Scientist: The target is a thioredoxin domain-containing protein from Umbelopsis, with this sequence: MNTTIKELGGLEYVKGDPVTIGADTANKVVVVEFWATWCPPCRDSIPHISELAKKYRQKNVVVIGITNEQDGEKVKQFVQGQGSNMDYAVAIDRRGEANKAFMEATSTKSIPAAFILEHNKIIHHGHPMEPRFSDVLQAAAERAIPPPTALPLITDSREDLLKKSNKELRQILKERGISDKDCLEKTEFVDKIIATCSRIQYYA

The starting design is a 74-residue minibinder: GLDVDEYKDNYFDVDDGKYGYYSYYYIDEENDNYVFVYYYYDDDDPDPENWTWYYVYVTYDEDGNLVDIKEEEY

Co-folded model of the target and the binder:
């Protein structure tokens, strides 16, 4: 039960950005929820799972709905029909690896069933509508490392950048991990900022 | 309040040989009651979209007395 999940393959995402559970998630809290389009209690849980995903969007928490249904077009159409009501990543378990790692590993036989991972280990599983599930998730989310903060694009004019101090200009480059060793005069700092910081998104 | 783990079952006997599987519980704060929700389905059709699903609501008061059992077709 304390086995670290190293890398799960075979997930085909029909909504949201793909995430490789294990490989991409060691420093994240992961919620995995098993569901099916034909399952009324699963459909009843969708708004609740979406609310949890929204609540923790500013935390390092990833929420993924997983189905073993293999008709990708049917699943995609269902998810599209839900629109913003189903506001989290959704994937199809093409190879049964997620089912084996979560459902079989915990002897869980009914859906909906949700799992909370911390450091790629299952720390809790149960029905997503149970208050205890939400309580465990909240505690894990508070322990999670915050996601990196987006640094602003530098859209200031050349003229306005020239009015800044050399210290300010160097700080802009330093925050973005850009070397200023080839800059001696202010105009060189400014030109480098325009070239490297005006259209490329950086994070800290 | 009620010890939820003592009153929760993995399943509930709905009708001789037919069992509702535990889903979740919630608290009815107006009445201070604990409601345990089970579900089951009739799977006579090979297409799961045609299955008839049922919810069973088992209600206890805060002292653990059974107050109500209600079944609803979904």

Where do they meet?

Colleague: Every structure and binding outcome here comes from prediction, and none from measurement. The binder's first strand lies against the target's H127, M129, E130 and P131, and its helix offers K8 to E130. Its second and third strands and terminal residue cover the target's W38, P40, P41 and D44, while a loop reaches W38 and K74.

Scientist: Take P48->Q/E49->D in that binder loop. P48 rests against the target's W38, and E49 forms a salt bridge with the target's K74. What happens?

Colleague: The pair is predicted to weaken binding, so the start remains our working design. The mutant has no reliable placement on the target. Glutamine may loosen the loop, or the shorter aspartate may fall short of the lysine.

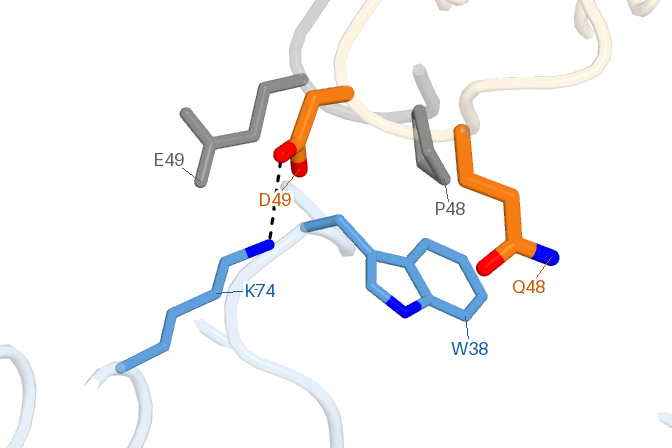
P48->Q/E49->D beside target W38 and K74, with old side chains gray, new ones orange and target residues blue. Each close-up shows one of several predicted models, with close polar atoms joined by dashes; only those that persist from model to model count as bonds in the text.

Scientist: What about D5->V/P48->V? The binder's D5, in the helix, only grazes target R132, and P48 again gives up its ring beside W38.

Colleague: That is expected to hurt, and is set aside. The pose is uncertain here too. Both mutants lose the proline, which suggests its rigidity is useful, but neither isolates it.

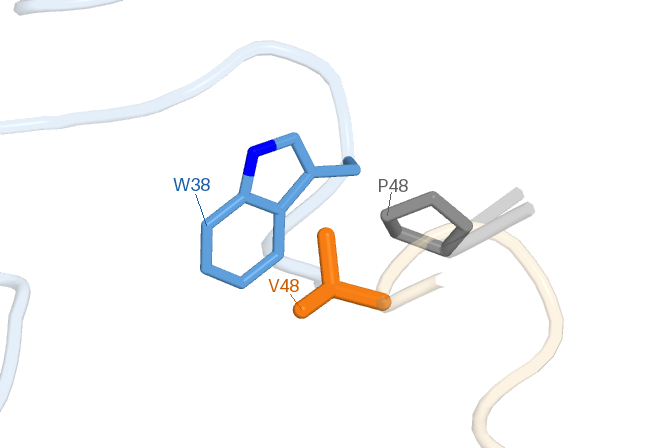
P48->V near the target's W38.

Scientist: On the binder's second strand, Y39 touches target P41 and hydrogen-bonds to the backbone of I111. On the third, Y55 touches P41 and hydrogen-bonds to D44. How does Y39->D/Y55->F fare?

Colleague: It is about level by the score, and the working design stays. With no trustworthy pose for this mutant, that is weak evidence that either tyrosine is dispensable.

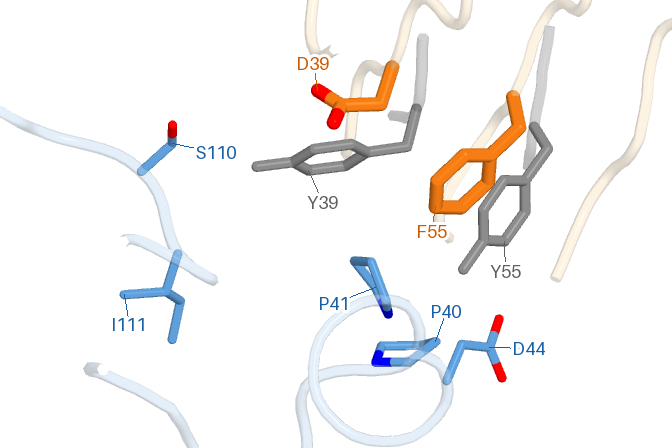
Y39->D/Y55->F with target P40, P41, D44, S110 and I111.

Scientist: And E49->D/Y55->D, changing the binder's partners for target K74 and D44?

Colleague: The modelled interface deteriorates, so neither mutation is kept. No dependable pose emerges. An aspartate at 55 would plausibly repel D44, though the shortened residue at 49 could also contribute.

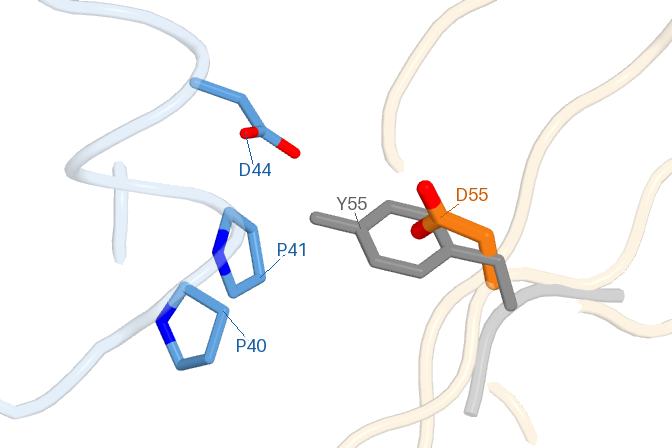
Y55->D, laid onto the earlier design's pose, near target P40, P41 and D44.

Scientist: Consider Y55->K/Y74->R. Both binder tyrosines hydrogen-bond to target D44, with Y55 also against P41 and the terminal Y74 against P40.

Colleague: This is predicted to boost binding, and becomes the working design. K55 and R74 each form a salt bridge with D44, and binder Y39 gains a hydrogen bond to it. Binder Y22 loses its packing against E130, and W53 against W38. Charge pairing probably outweighs those losses, though the credit belongs to the two mutations together.

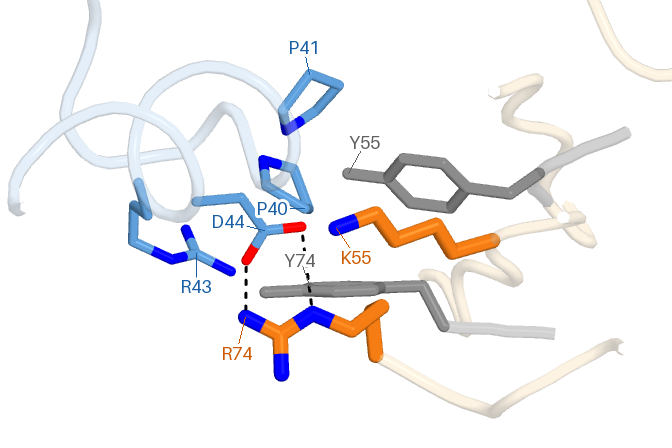
Y55->K/Y74->R with target P40, P41, R43 and D44.

Scientist: Binder Y39 now sits against target P41 and hydrogen-bonds to D44. What does Y39->W do?

Colleague: The modelled interface improves, and W39 joins the working design. The hydrogen bond goes, but the indole lies across P40, P41 and D44. Proline rings stack well against aromatic faces, so the broader ring likely covers this patch more fully.

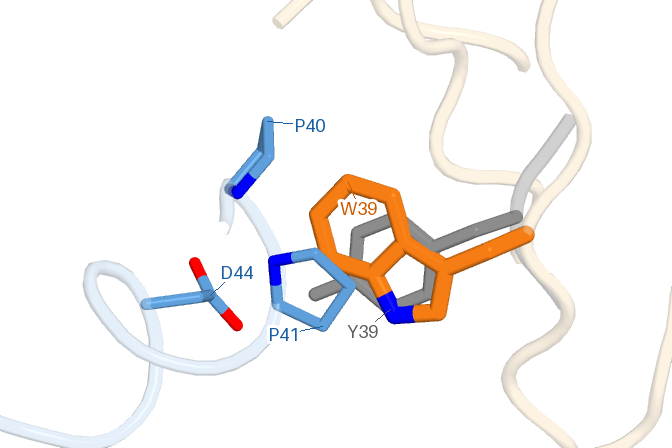
Y39->W beside target P40, P41 and D44.

Scientist: How about Y21->F, on the binder's first strand? That tyrosine has no consistent contact with the target.

Colleague: Predicted binding is essentially unchanged, and we keep tyrosine. Phenylalanine makes no lasting contact either, so the hydroxyl seems to matter little in this pose.

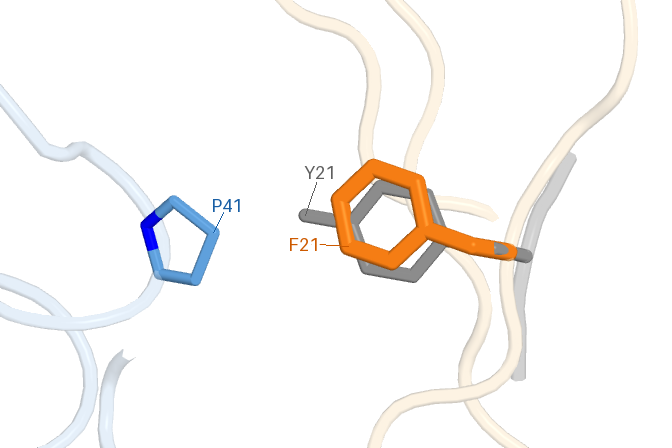
Y21->F near the target's P41.

Scientist: Suppose W39->Y/R74->Y restores two original binder residues. W39 covers target P40, P41 and D44, and R74 pairs with D44.

Colleague: That is predicted to diminish binding sharply, so W39 and R74 stay. Y39 touches P41, Y74 touches P40 and D44, and both hydrogen-bond to D44. Those neutral bonds apparently cannot make up for losing a broad ring and a salt bridge together.

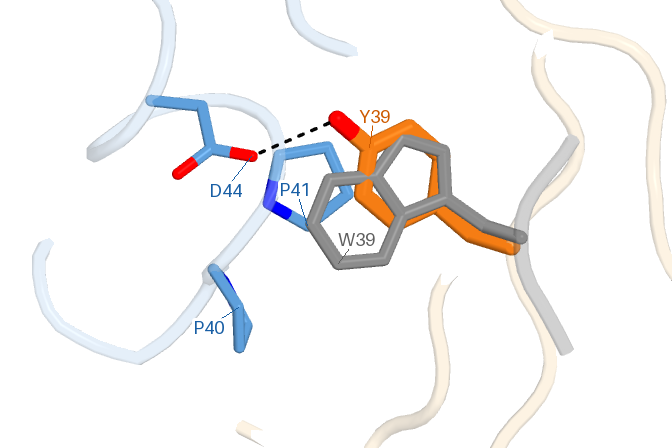
W39->Y with target P40, P41 and D44.

Scientist: What of Y22->F/K55->H? Binder Y22, on the first strand, hydrogen-bonds to target E130, and K55 pairs with D44.

Colleague: The mutant is far inferior by the score and is dropped. Its position on the target is unresolved. Phenylalanine lacks the hydroxyl, and histidine is shorter than lysine and mostly neutral, so either could be responsible.

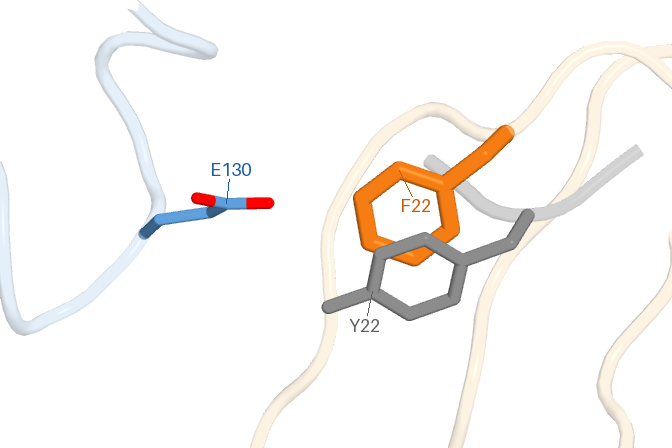
Y22->F beside the target's E130.

Scientist: Binder W53, on the third strand, lies over target P40 and P41. What comes of W53->S?

Colleague: There is little predicted change, and the working design keeps tryptophan. Serine touches only P40, but the binder's Y41 now also reaches P40. That neighbouring ring may compensate for the missing indole.

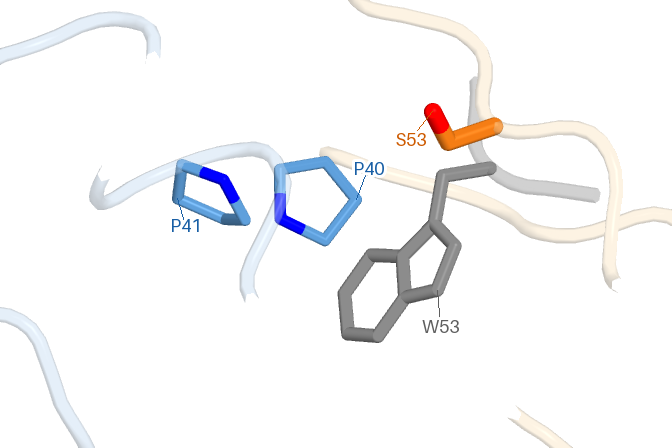
W53->S with target P40 and P41.

Scientist: On the binder's first strand, S23 hydrogen-bonds to target H127. What about S23->L?

Colleague: It is expected to hurt considerably, so serine stays. The prediction cannot settle on a pose. Leucine is bulkier and has no hydroxyl, and it may not fit where the strand meets the target.

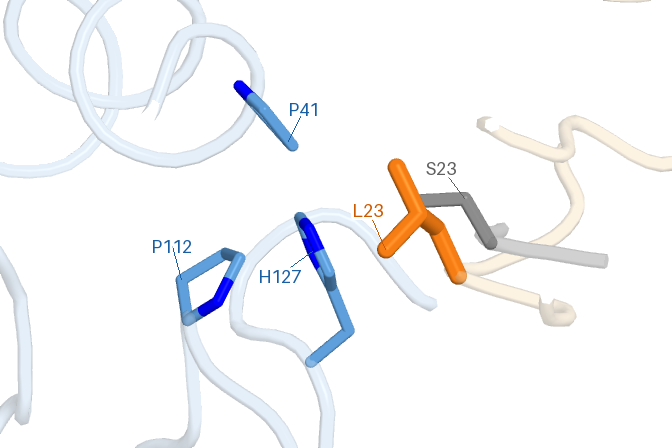
S23->L among target P41, P112 and H127.

Scientist: And Y25->N, further along that strand, where the binder's ring rests on target E130 and P131?

Colleague: The modelled interface deteriorates badly, and the mutation is discarded. Asparagine only brushes those two residues. A small polar side chain probably cannot replace the flat surface that tyrosine lays against them.

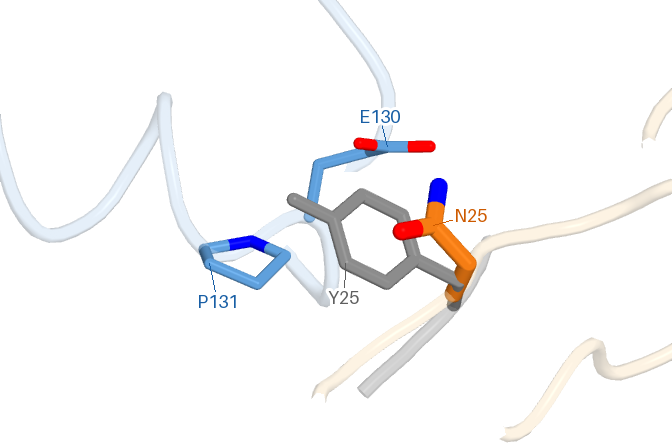
Y25->N beside target E130 and P131.

Scientist: What does S23->V do in place of the binder serine that bonds to target H127?

Colleague: It is predicted to weaken binding greatly, and is not kept. Valine touches H127 without a hydrogen bond, and binder P48 gains contact with W38. Even a modest branched, nonpolar side chain seems poorly suited to position 23.

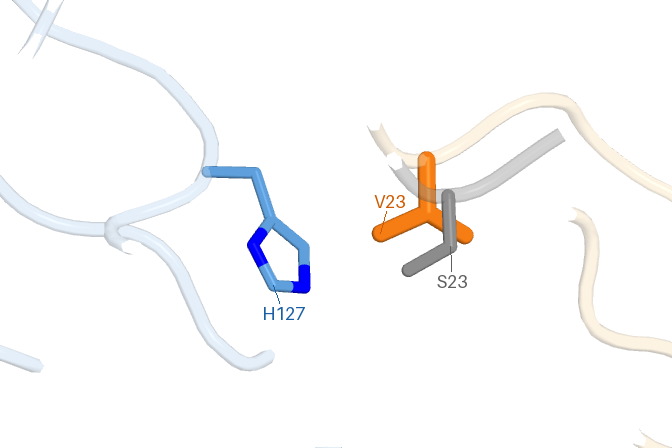
S23->V next to the target's H127.

Scientist: Then S23->F/K55->L, replacing the binder's hydrogen bond partner for target H127 and one of its charged partners for D44?

Colleague: That is far inferior by the score, with no credible pose, so the working design stands. The result fits crowding at 23, but leucine also removes a salt bridge, and the effects cannot be separated.

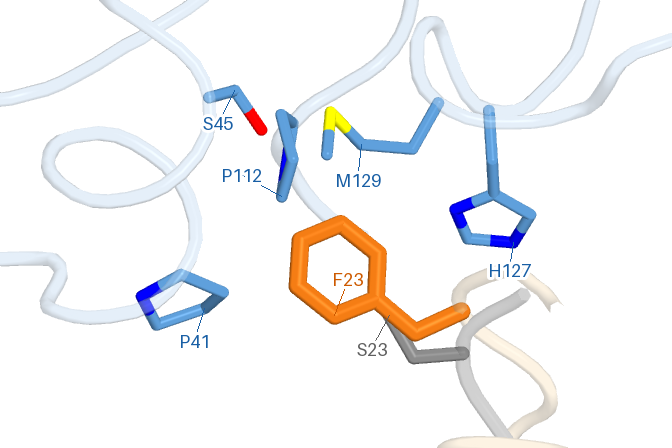
S23->F among target P41, S45, P112, H127 and M129.

Scientist: How does R74->P fare alone? The binder's terminal arginine forms a salt bridge with target D44.

Colleague: It is predicted to diminish binding, so arginine remains. Proline makes no sustained contact with the target. This suggests that the arginine's reach and charge contribute even with K55 present.

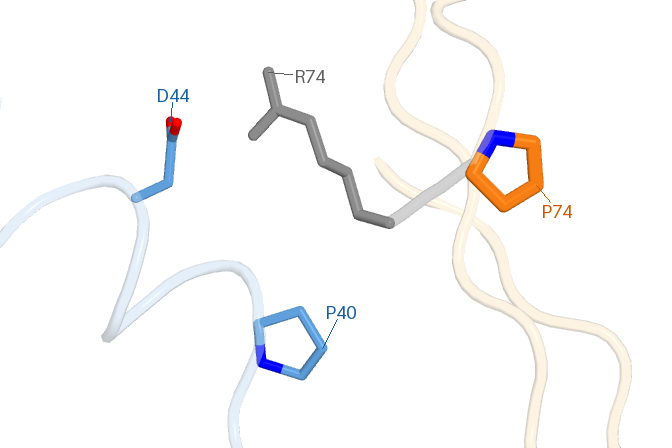
R74->P near target P40 and D44.

Scientist: What about W53->L, for the binder tryptophan over target P40 and P41?

Colleague: This is expected to hurt a great deal, and W53 stays. Leucine touches only P40, and binder E49 loses its salt bridge to the target's K74. Since serine is tolerated, lost size cannot be the whole explanation. Leucine may disturb the nearby loop, and it lacks the compensating contact from binder Y41.

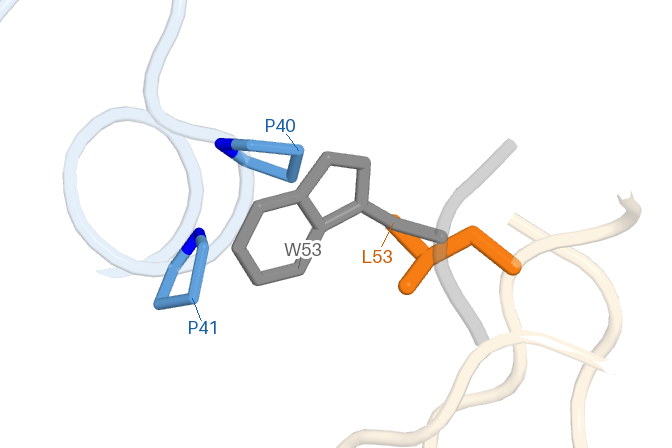
W53->L with target P40 and P41.

Scientist: Take Y22->S, at the binder tyrosine that hydrogen-bonds to target E130. What follows?

Colleague: It is predicted to strengthen binding, and enters the working design. Serine itself only skims target P41, S110 and I111. However, binder Y21 now packs against P41 and S110, and D5 forms a salt bridge with R132, while S23 loses its hydrogen bond to H127. Removing the large ring probably lets the binder settle differently. It also suggests that serine's value at 23 lies more in its small size than in that bond, although the substitutions there all precede this shift.

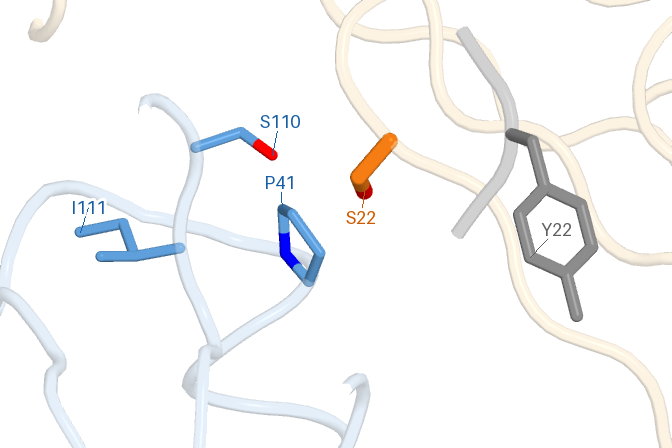
Y22->S, with the old binder laid onto the new pose, near target P41, S110 and I111.

Scientist: Binder Y25 now contacts target E130, P131 and R132. What does Y25->W give?

Colleague: The modelled interface deteriorates, so tyrosine is retained. Tryptophan keeps E130 and P131 but loses R132, and the salt bridge from binder D5 to R132 disappears. Binder K8 also ends up away from that arginine, but relief from like charges apparently does not compensate. With asparagine also unfavorable, tyrosine seems well sized here.

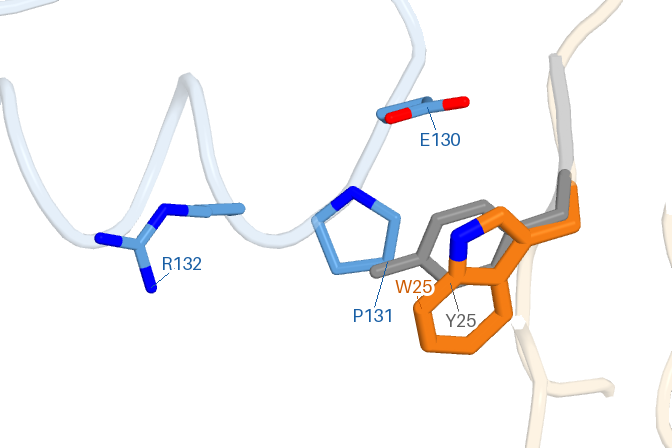
Y25->W beside target E130, P131 and R132.

Scientist: Which design comes out best overall?

Colleague: The one carrying Y22->S/Y39->W/Y55->K/Y74->R. It is far superior to the start by the score, and its predicted interface is confident: GLDVDEYKDNYFDVDDGKYGYSSYYYIDEENDNYVFVYWYYDDDDPDPENWTWYKVYVTYDEDGNLVDIKEEER

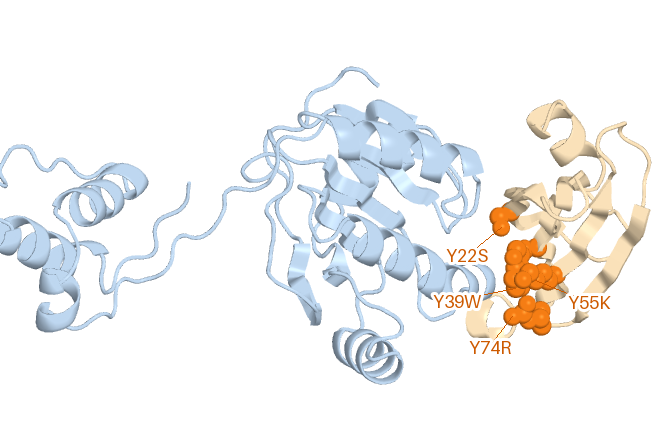
The final complex, with the target pale blue, the binder pale orange and side chains that differ from the start as orange spheres.

Scientist: So what does this target want from a binder?

Colleague: The predictions favor long, positive side chains around the target's D44, supplied by binder K55 and R74, and broad aromatic cover over P40 and P41, especially from W39. Binder W53 adds contact with both prolines and W38, although serine there is tolerated in an earlier design.

Along the binder's first strand, they favor small residues at 22 and 23 between aromatic ones. Y21 packs against the target's P41, S110 and I111 and hydrogen-bonds with the latter two. Y24, never varied, covers H127, M129 and E130, while Y25 covers E130, P131 and R132.

At the edges, binder D5 pairs with target R132, K8 with E130, and E49 with K74, while P48 rests on W38. Keeping these looks sensible, though none is tested alone.

The predictions argue against larger nonpolar residues at binder position 23, asparagine or tryptophan at 25, leucine at 53 and proline at 74. Less certainly, because those mutations come in pairs, they also discourage an acidic or uncharged replacement for K55 facing the target's D44.